Scientist: How does this 83-residue minibinder sit on its target, an archaeal adenosylmethionine decarboxylase?

Target: MSVPEPVGAHVLIDYVDYSSPIGSDGSLVLEILKKGLIESGVRVVHSHVEEFDGSVSPIGFAAIVLIDESHVTAHCYSERGLLALDVFTCGDHDPDSVADLIHDHLVSKIPGLRMVLRERVDRFRSE

Starting design: GSELKGLKVSEELIDRVAAKFSDLLEERRRILNKRKENGGPAGWSYLTDEEKAEAMEIDRRFSDKHAAKLLEVAAEEAAEEAQ

Folding the sequences together gives this model.
Amino acid sequence: MSVPEPVGAHVLIDYVDYSSPIGSDGSLVLEILKKGLIESGVRVVHSHVEEFDGSVSPIGFAAIVLIDESHVTAHCYSERGLLALDVFTCGDHDPDSVADLIHDHLVSKIPGLRMVLRERVDRFRSE
Amino acid sequence: GSELKGLKVSEELIDRVAAKFSDLLEERRRILNKRKENGGPAGWSYLTDEEKAEAMEIDRRFSDKHAAKLLEVAAEEAAEEAQ
């Protein structure tokens, strides 16, 4: 019996040297995520960004975009210049294609941003 | 990349400076799409290690140039406003 194909995959990207050029970090990144997803042809179902002022969580933000059966998230630790991206897609969409579009927008909109790791993880792989 | 301490920077300025280096972004996209013209797959996971290194070098060059030019233009505009 053949093994089932993966039902989805993550593309994980670590960025360093993140510095917000316009002061408001999370909204900029959320819009970049949404733009890349819309350009990829996926349907955005819901999105949210939570800004952290350092009182409970480190200064930064958490952004999420929910799409059909999937999501894209970004977490930022602003004082350390770290931005962590997770692109998870299922079905007809390739997370590498989505991640490539989002990456292009991120580097264009956030001066000095540098990718230091990119890894693909397939979900529910057998064998 | 460099931080933009003490200088006001708009989204319009960021985009305008990024456009000056659009050839680098196009070069990177060409690497990602190298095999697509022959009906092959596109995207990062289909690149060889050498192609990935080339794309990352292009990313680094773009990032450095964009940040440096942005600081230059922002500083020039701040100096002009002070006069």

Colleague: All structures and binding changes here are computed, not measured, and come from a prediction model's assessment of each interface. The binder uses two helices and the loop between them. Its first helix reaches the target's Pro21, Asp104 and Lys109. Its second lies along target His103, Val107, Ser108 and the loop around Pro111. Between the helices, binder Trp44 rests on the target's strand residues Met115 and Arg118. This design is our first baseline.

Scientist: Suppose the binder has glutamine in place of Asp15, asparagine in place of Arg28 and Phe62, and arginine in place of Ser45.

Colleague: Asp15 forms a salt bridge with target Lys109, and Phe62 covers target Val107 and Ser108; the other two make only glancing contact. The mutant is predicted to destabilize the complex greatly. The binder shifts, and positions 15, 28 and 62 hold no steady contact. Arg45 pairs with target Asp94 but approaches the target's positive Arg120. Lost packing and charge pairing may both contribute.

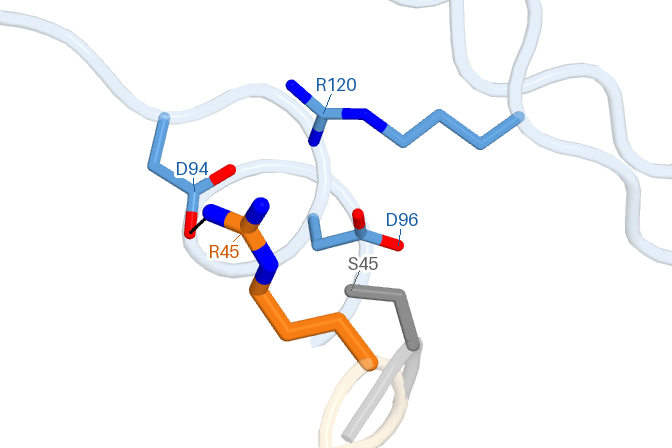
Arginine in place of Ser45 near target Asp94, Asp96 and Arg120, with the old side chain gray, the new one orange and target residues blue. Only one of the repeated predictions is pictured each time, with dashes for its possible hydrogen bonds; the discussion ignores those that don't recur across predictions.

Scientist: What about isoleucine in place of Leu4, glutamine in place of Ile14, lysine in place of Arg28 and valine in place of Phe62?

Colleague: Ile14 nestles against target Pro21, Lys109 and Pro111, and Phe62 against the target helix, while Leu4 and Arg28 are peripheral. The calculation strongly disfavors this mutant and cannot place it reliably. Reduced hydrophobic packing is a plausible cause.

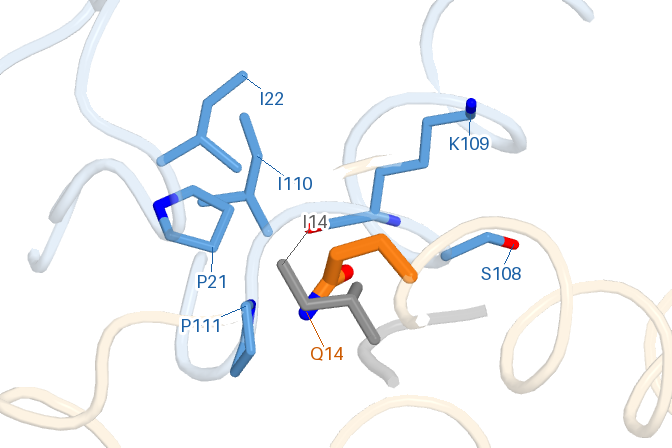
Glutamine in place of Ile14, with target Pro21, Lys109 and Pro111.

Scientist: And tyrosine in place of Trp44, alone?

Colleague: That is the loop residue lying on target Met115 and Arg118. The predicted effect is positive, and this becomes the baseline. Tyr44 keeps both contacts, its backbone and that of Ser45 hydrogen-bond to target Asp96, and binder Tyr46 bonds to target Asp94. The smaller ring probably lets the loop settle against these acidic residues.

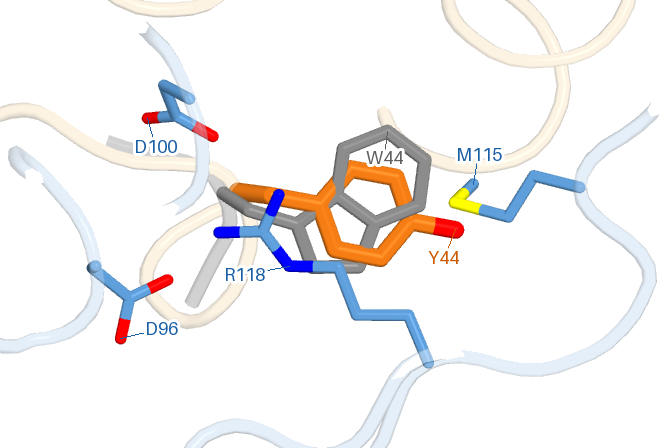
Tyrosine in place of Trp44, with target Asp96, Met115 and Arg118.

Scientist: How about arginine in place of Lys8, asparagine in place of Leu32, glutamate in place of Tyr46 and valine in place of Phe62?

Colleague: Lys8 grazes target Pro21, Leu32 leans on target Asp100, Tyr46 hydrogen-bonds to target Asp94 and Arg120, and Phe62 covers the target helix. The predicted effect is strongly negative. Arg8 bonds to the backbone of target Ser20, but the other three disengage, and binder Tyr44 loses target Asp96 and Met115. Smaller side chains may leave gaps, and glutamate probably suits the nearby aspartates poorly.

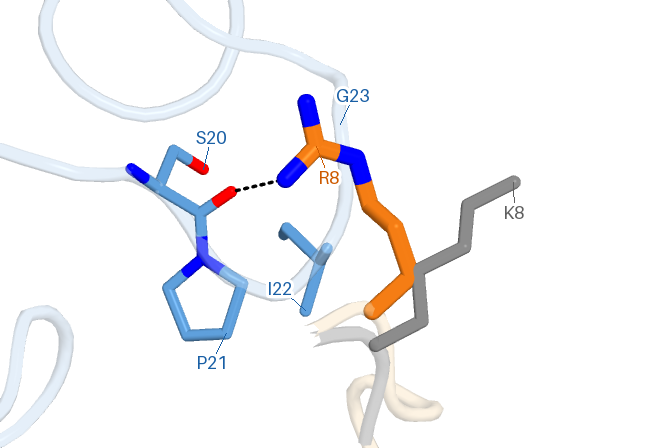
Arginine in place of Lys8, with target Ser20, Pro21 and Gly23.

Scientist: Take lysine in place of Gly1 and Arg29, leucine in place of Lys8, and arginine in place of Ser45.

Colleague: Gly1 is free and Lys8 nearly so. Arg29 pairs with target Asp104, and Ser45 bonds to target Asp96. Predicted stability is about the same, so the baseline stays. The Arg29 bridge and Ser45 bonds disappear, but binder Arg28 takes over target Asp104 and Leu8 meets target Ile22, perhaps compensating.

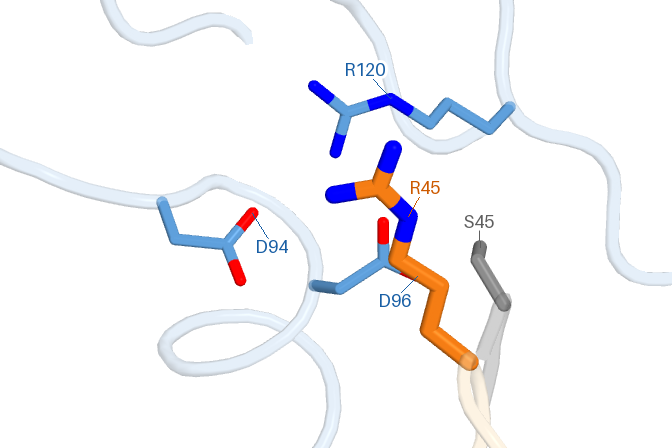
Arginine in place of Ser45, with target Asp94, Asp96 and Arg120.

Scientist: What does methionine in place of His66 do?

Colleague: His66, on the second helix, touches target Ser108 and Pro111. The calculation is indifferent, and the mutation is not kept. Methionine touches the same residues, suggesting that this contact does not need histidine's polar ring.

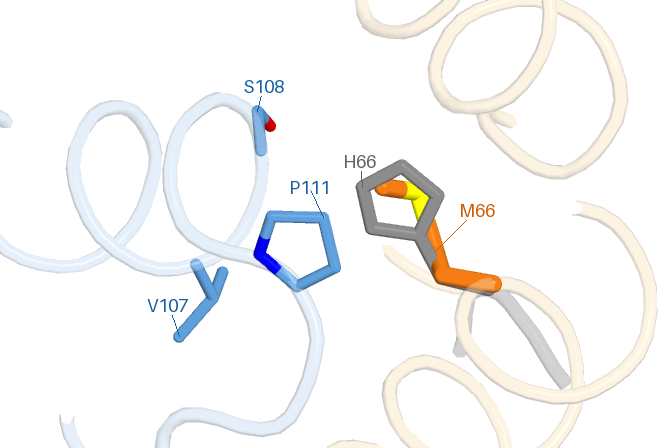
Methionine in place of His66, with target Val107, Ser108 and Pro111.

Scientist: And phenylalanine in place of Leu4, histidine in place of Arg28, threonine in place of Asp64 and alanine in place of Leu70?

Colleague: Both leucines rest on target Pro111. Arg28 lies near target Arg118, and Asp64 brushes target Arg114. This mutant is heavily disfavored by the calculation, with no dependable binding arrangement. Enlarging one leucine and shortening the other may spoil the fit around the proline, though neither change is isolated.

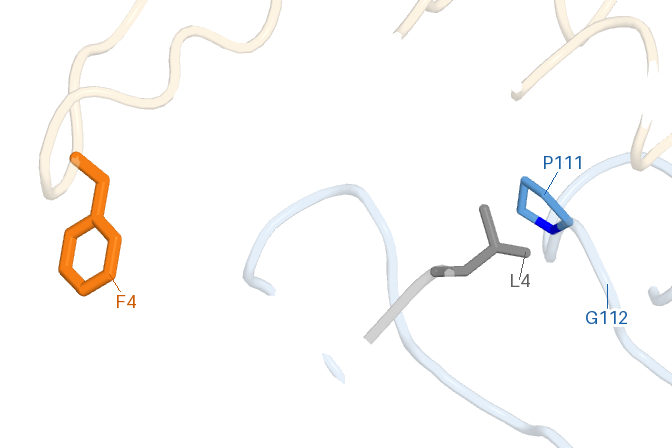
Phenylalanine in place of Leu4, overlaid on the baseline pose, with target Pro111 and Gly112.

Scientist: Consider tyrosine in place of Gly1, tryptophan in place of Leu7, asparagine in place of Ala18 and glutamine in place of His66.

Colleague: Gly1 and Leu7 make little or no contact. Ala18 and His66 meet target Ser108, and His66 also target Pro111. The mutant is predicted to destabilize the complex. Asn18 and Gln66 both bond to the backbone of target Ser108, but binder Ile14 loses target Lys109 and binder Phe62 loses target Val107. The added hydrogen bonds apparently do not repay the lost packing.

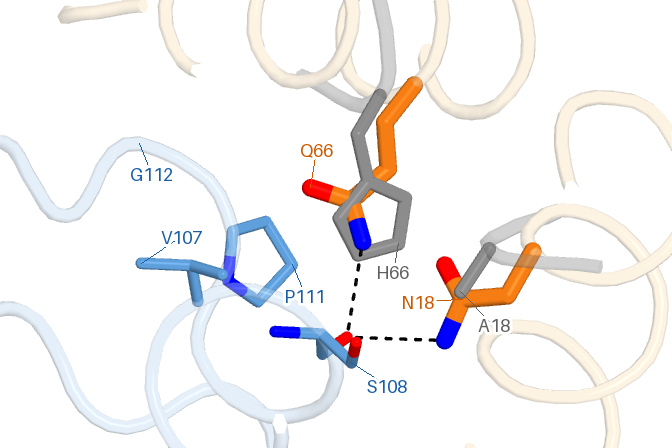
Glutamine in place of His66 and asparagine in place of Ala18, with target Val107, Ser108 and Pro111.

Scientist: What about proline in place of Arg28, isoleucine in place of Ala42 and Tyr46, and glutamine in place of Asp59?

Colleague: Arg28 neighbors target Arg118, and Ala42 skims target Asp96. Tyr46 bonds to target Asp94 and Arg120, and Asp59 to target His103. The predicted effect is very negative, and the binder's placement becomes uncertain. Proline could disrupt the first helix, while the changes at 46 and 59 could cost hydrogen bonds.

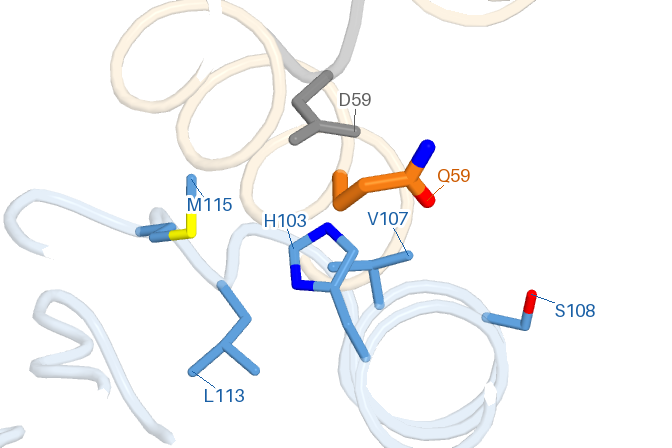
Glutamine in place of Asp59, overlaid on the baseline pose, with target His103, Val107 and Met115.

Scientist: And just phenylalanine in place of Arg28?

Colleague: Arg28 sits close to another positive charge, target Arg118. The mutation is disfavored by the calculation. The ring settles on target His103 and Met115, while binder Tyr44 loses its contacts with target Met115 and Asp96. It may be competing with the loop for space, outweighing any relief from repulsion.

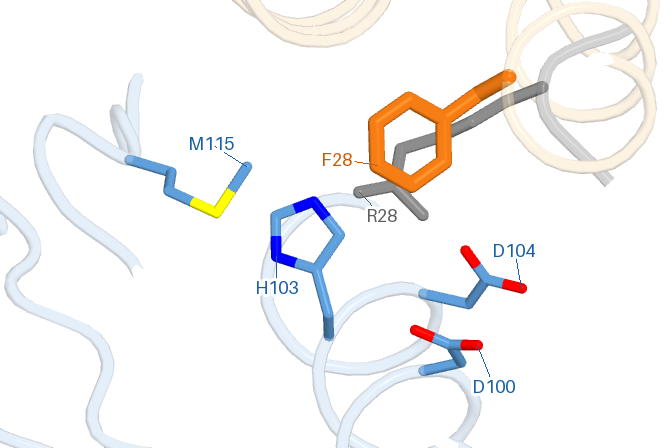
Phenylalanine in place of Arg28, with target Asp100, His103, Asp104 and Met115.

Scientist: How does leucine in place of Ser63 fare?

Colleague: Ser63, on the second helix, hydrogen-bonds to the backbone of target Gly112 and Leu113. This single mutation is predicted to destabilize the complex severely, and no trustworthy pose emerges. Leucine lacks the hydroxyl and is probably too bulky for such a close approach.

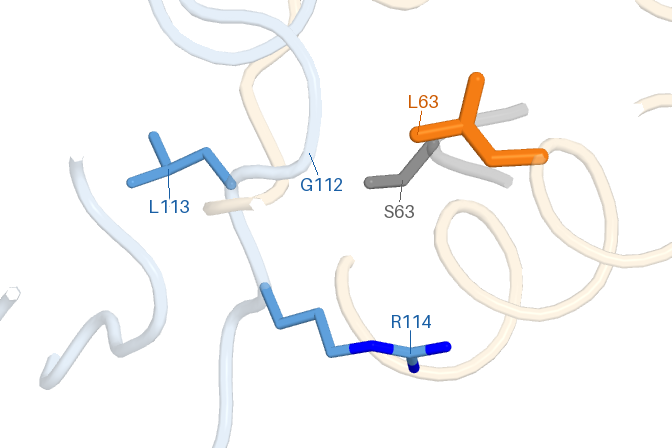
Leucine in place of Ser63, overlaid on the baseline pose, with target Gly112, Leu113 and Arg114.

Scientist: Suppose we have valine in place of Gly1, histidine in place of Asp15, asparagine in place of Asp59 and phenylalanine in place of Asp64.

Colleague: Gly1 is free, while the aspartates respectively pair with the target's Lys109, bond to its His103 and graze its Arg114. The calculation strongly disfavors the mutant and leaves its docking unresolved. Removing negative charges opposite these basic residues is a likely cause, but their shares cannot be separated.

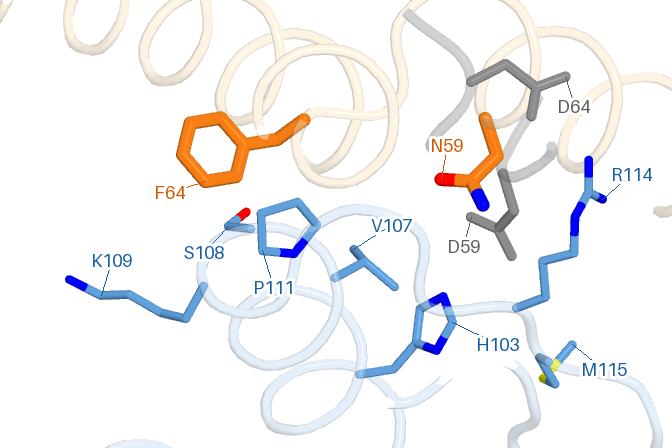
Asparagine in place of Asp59 and phenylalanine in place of Asp64, overlaid on the baseline pose, with target His103 and Arg114.

Scientist: What about alanine in place of Leu7?

Colleague: Leu7, in the binder's opening loop, only skims target Ser20 and Pro21. The predicted effect is neutral, so leucine stays. Alanine makes no lasting contact, and binder Val9 loses a backbone bond to target Pro21. This side chain seems to contribute little.

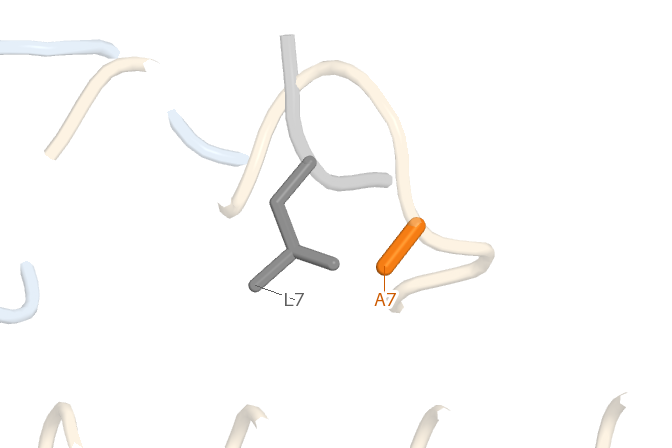
Alanine in place of Leu7, with the old binder overlaid on the new pose and no target residue near enough to draw.

Scientist: And glutamine in place of Leu25?

Colleague: Leu25, on the first helix, hardly reaches target Val107 and Ser108. Computed stability is essentially unchanged, and the baseline holds. Glutamine bonds to target Ser108 and the backbone of target Asp104, which may merely repay the cost of shedding water.

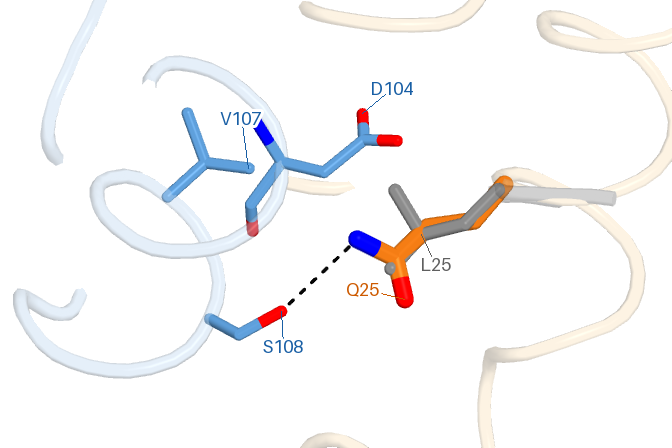
Glutamine in place of Leu25, with target Asp104, Val107 and Ser108.

Scientist: What does lysine in place of Ala67 do?

Colleague: Ala67 lightly touches target Pro111 and Gly112. The calculation shows no real preference, so the mutation is not adopted. Lysine lies more fully against both, but binder Val9 and Ser63 lose bonds to the target backbone, possibly an even trade.

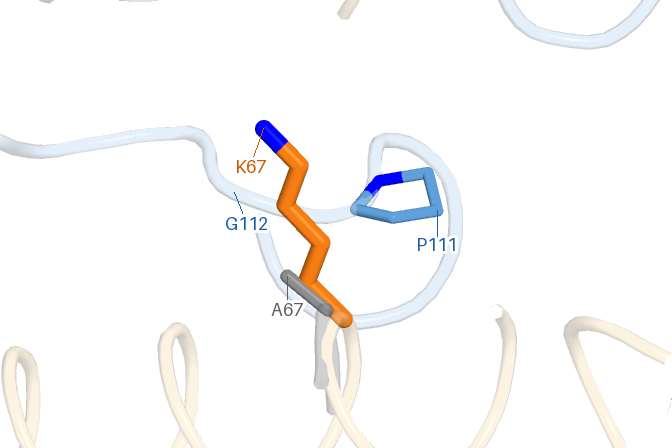
Lysine in place of Ala67, with target Pro111 and Gly112.

Scientist: How about valine in place of Ile14, phenylalanine in place of Tyr44 and His66, and lysine in place of Ala67?

Colleague: Ile14, His66 and, loosely, Ala67 surround target Pro111, while Tyr44 lies on target Met115 and Arg118. The mutant is predicted to stabilize the complex, and all four mutations enter the baseline. Phe66 spans target Val107 through Pro111, and Lys67 lies on target Pro111 and Gly112. Val14 keeps target Pro21 and Lys109 but releases Pro111, and Phe44 retains tyrosine's contacts. Broader packing by Phe66 may explain the gain, though no mutant tests it alone.

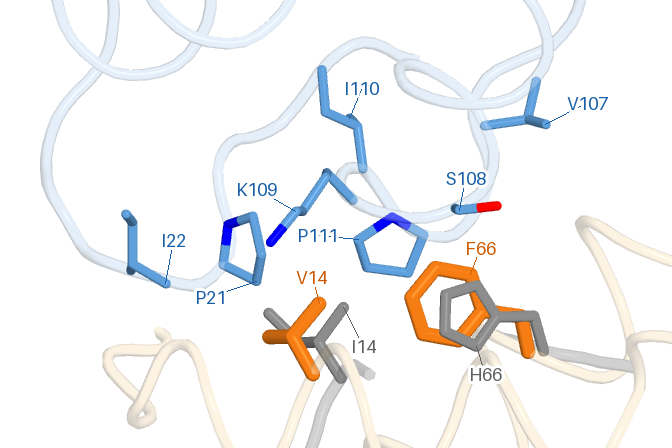
Phenylalanine in place of His66 and valine in place of Ile14, with target Pro21 and Val107 through Pro111.

Scientist: Which design comes out best overall?

Colleague: That last mutant, which the calculation favors far above the start. It carries Val14, Phe44, Phe66 and Lys67.

Final design: GSELKGLKVSEELVDRVAAKFSDLLEERRRILNKRKENGGPAGFSYLTDEEKAEAMEIDRRFSDKFKAKLLEVAAEEAAEEAQ

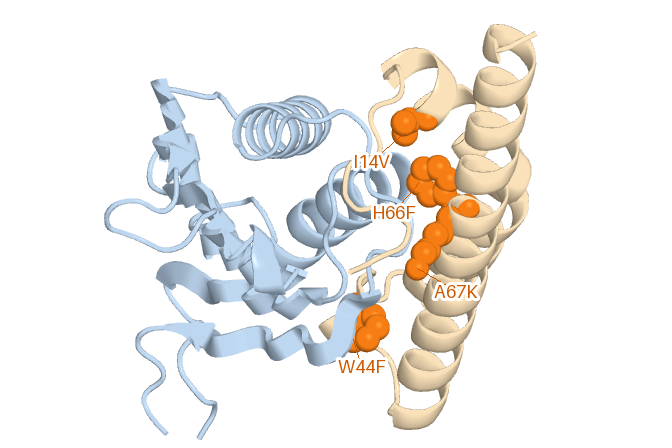
The final complex, with the target pale blue, the binder pale orange and side chains that differ from the start as orange spheres.

Scientist: So what does this target want from a binder?

Colleague: The predictions favor hydrophobic cover over target Val107 through Pro111, supplied by binder Phe62 and Phe66 with aliphatic residues at 4, 14 and 70. They favor a small hydrogen-bonding serine at binder position 63, against the target backbone. In the binder's connecting loop, they prefer a single aromatic ring at 44, with Ser45 and Tyr46 bonding to target Asp96 and Asp94. Binder Asp15 and Asp59 complement target Lys109 and His103, although the evidence for them, as for most of the hydrophobic positions, comes from grouped mutations.

The predictions argue against bulk at binder position 63 and phenylalanine at 28 and, less directly, against shrinking Phe62, replacing Tyr46 or removing those aspartates. Extra hydrogen bonds around target Ser108 bring no predicted gain in these mutants, so a new contact is best judged together with whatever it displaces.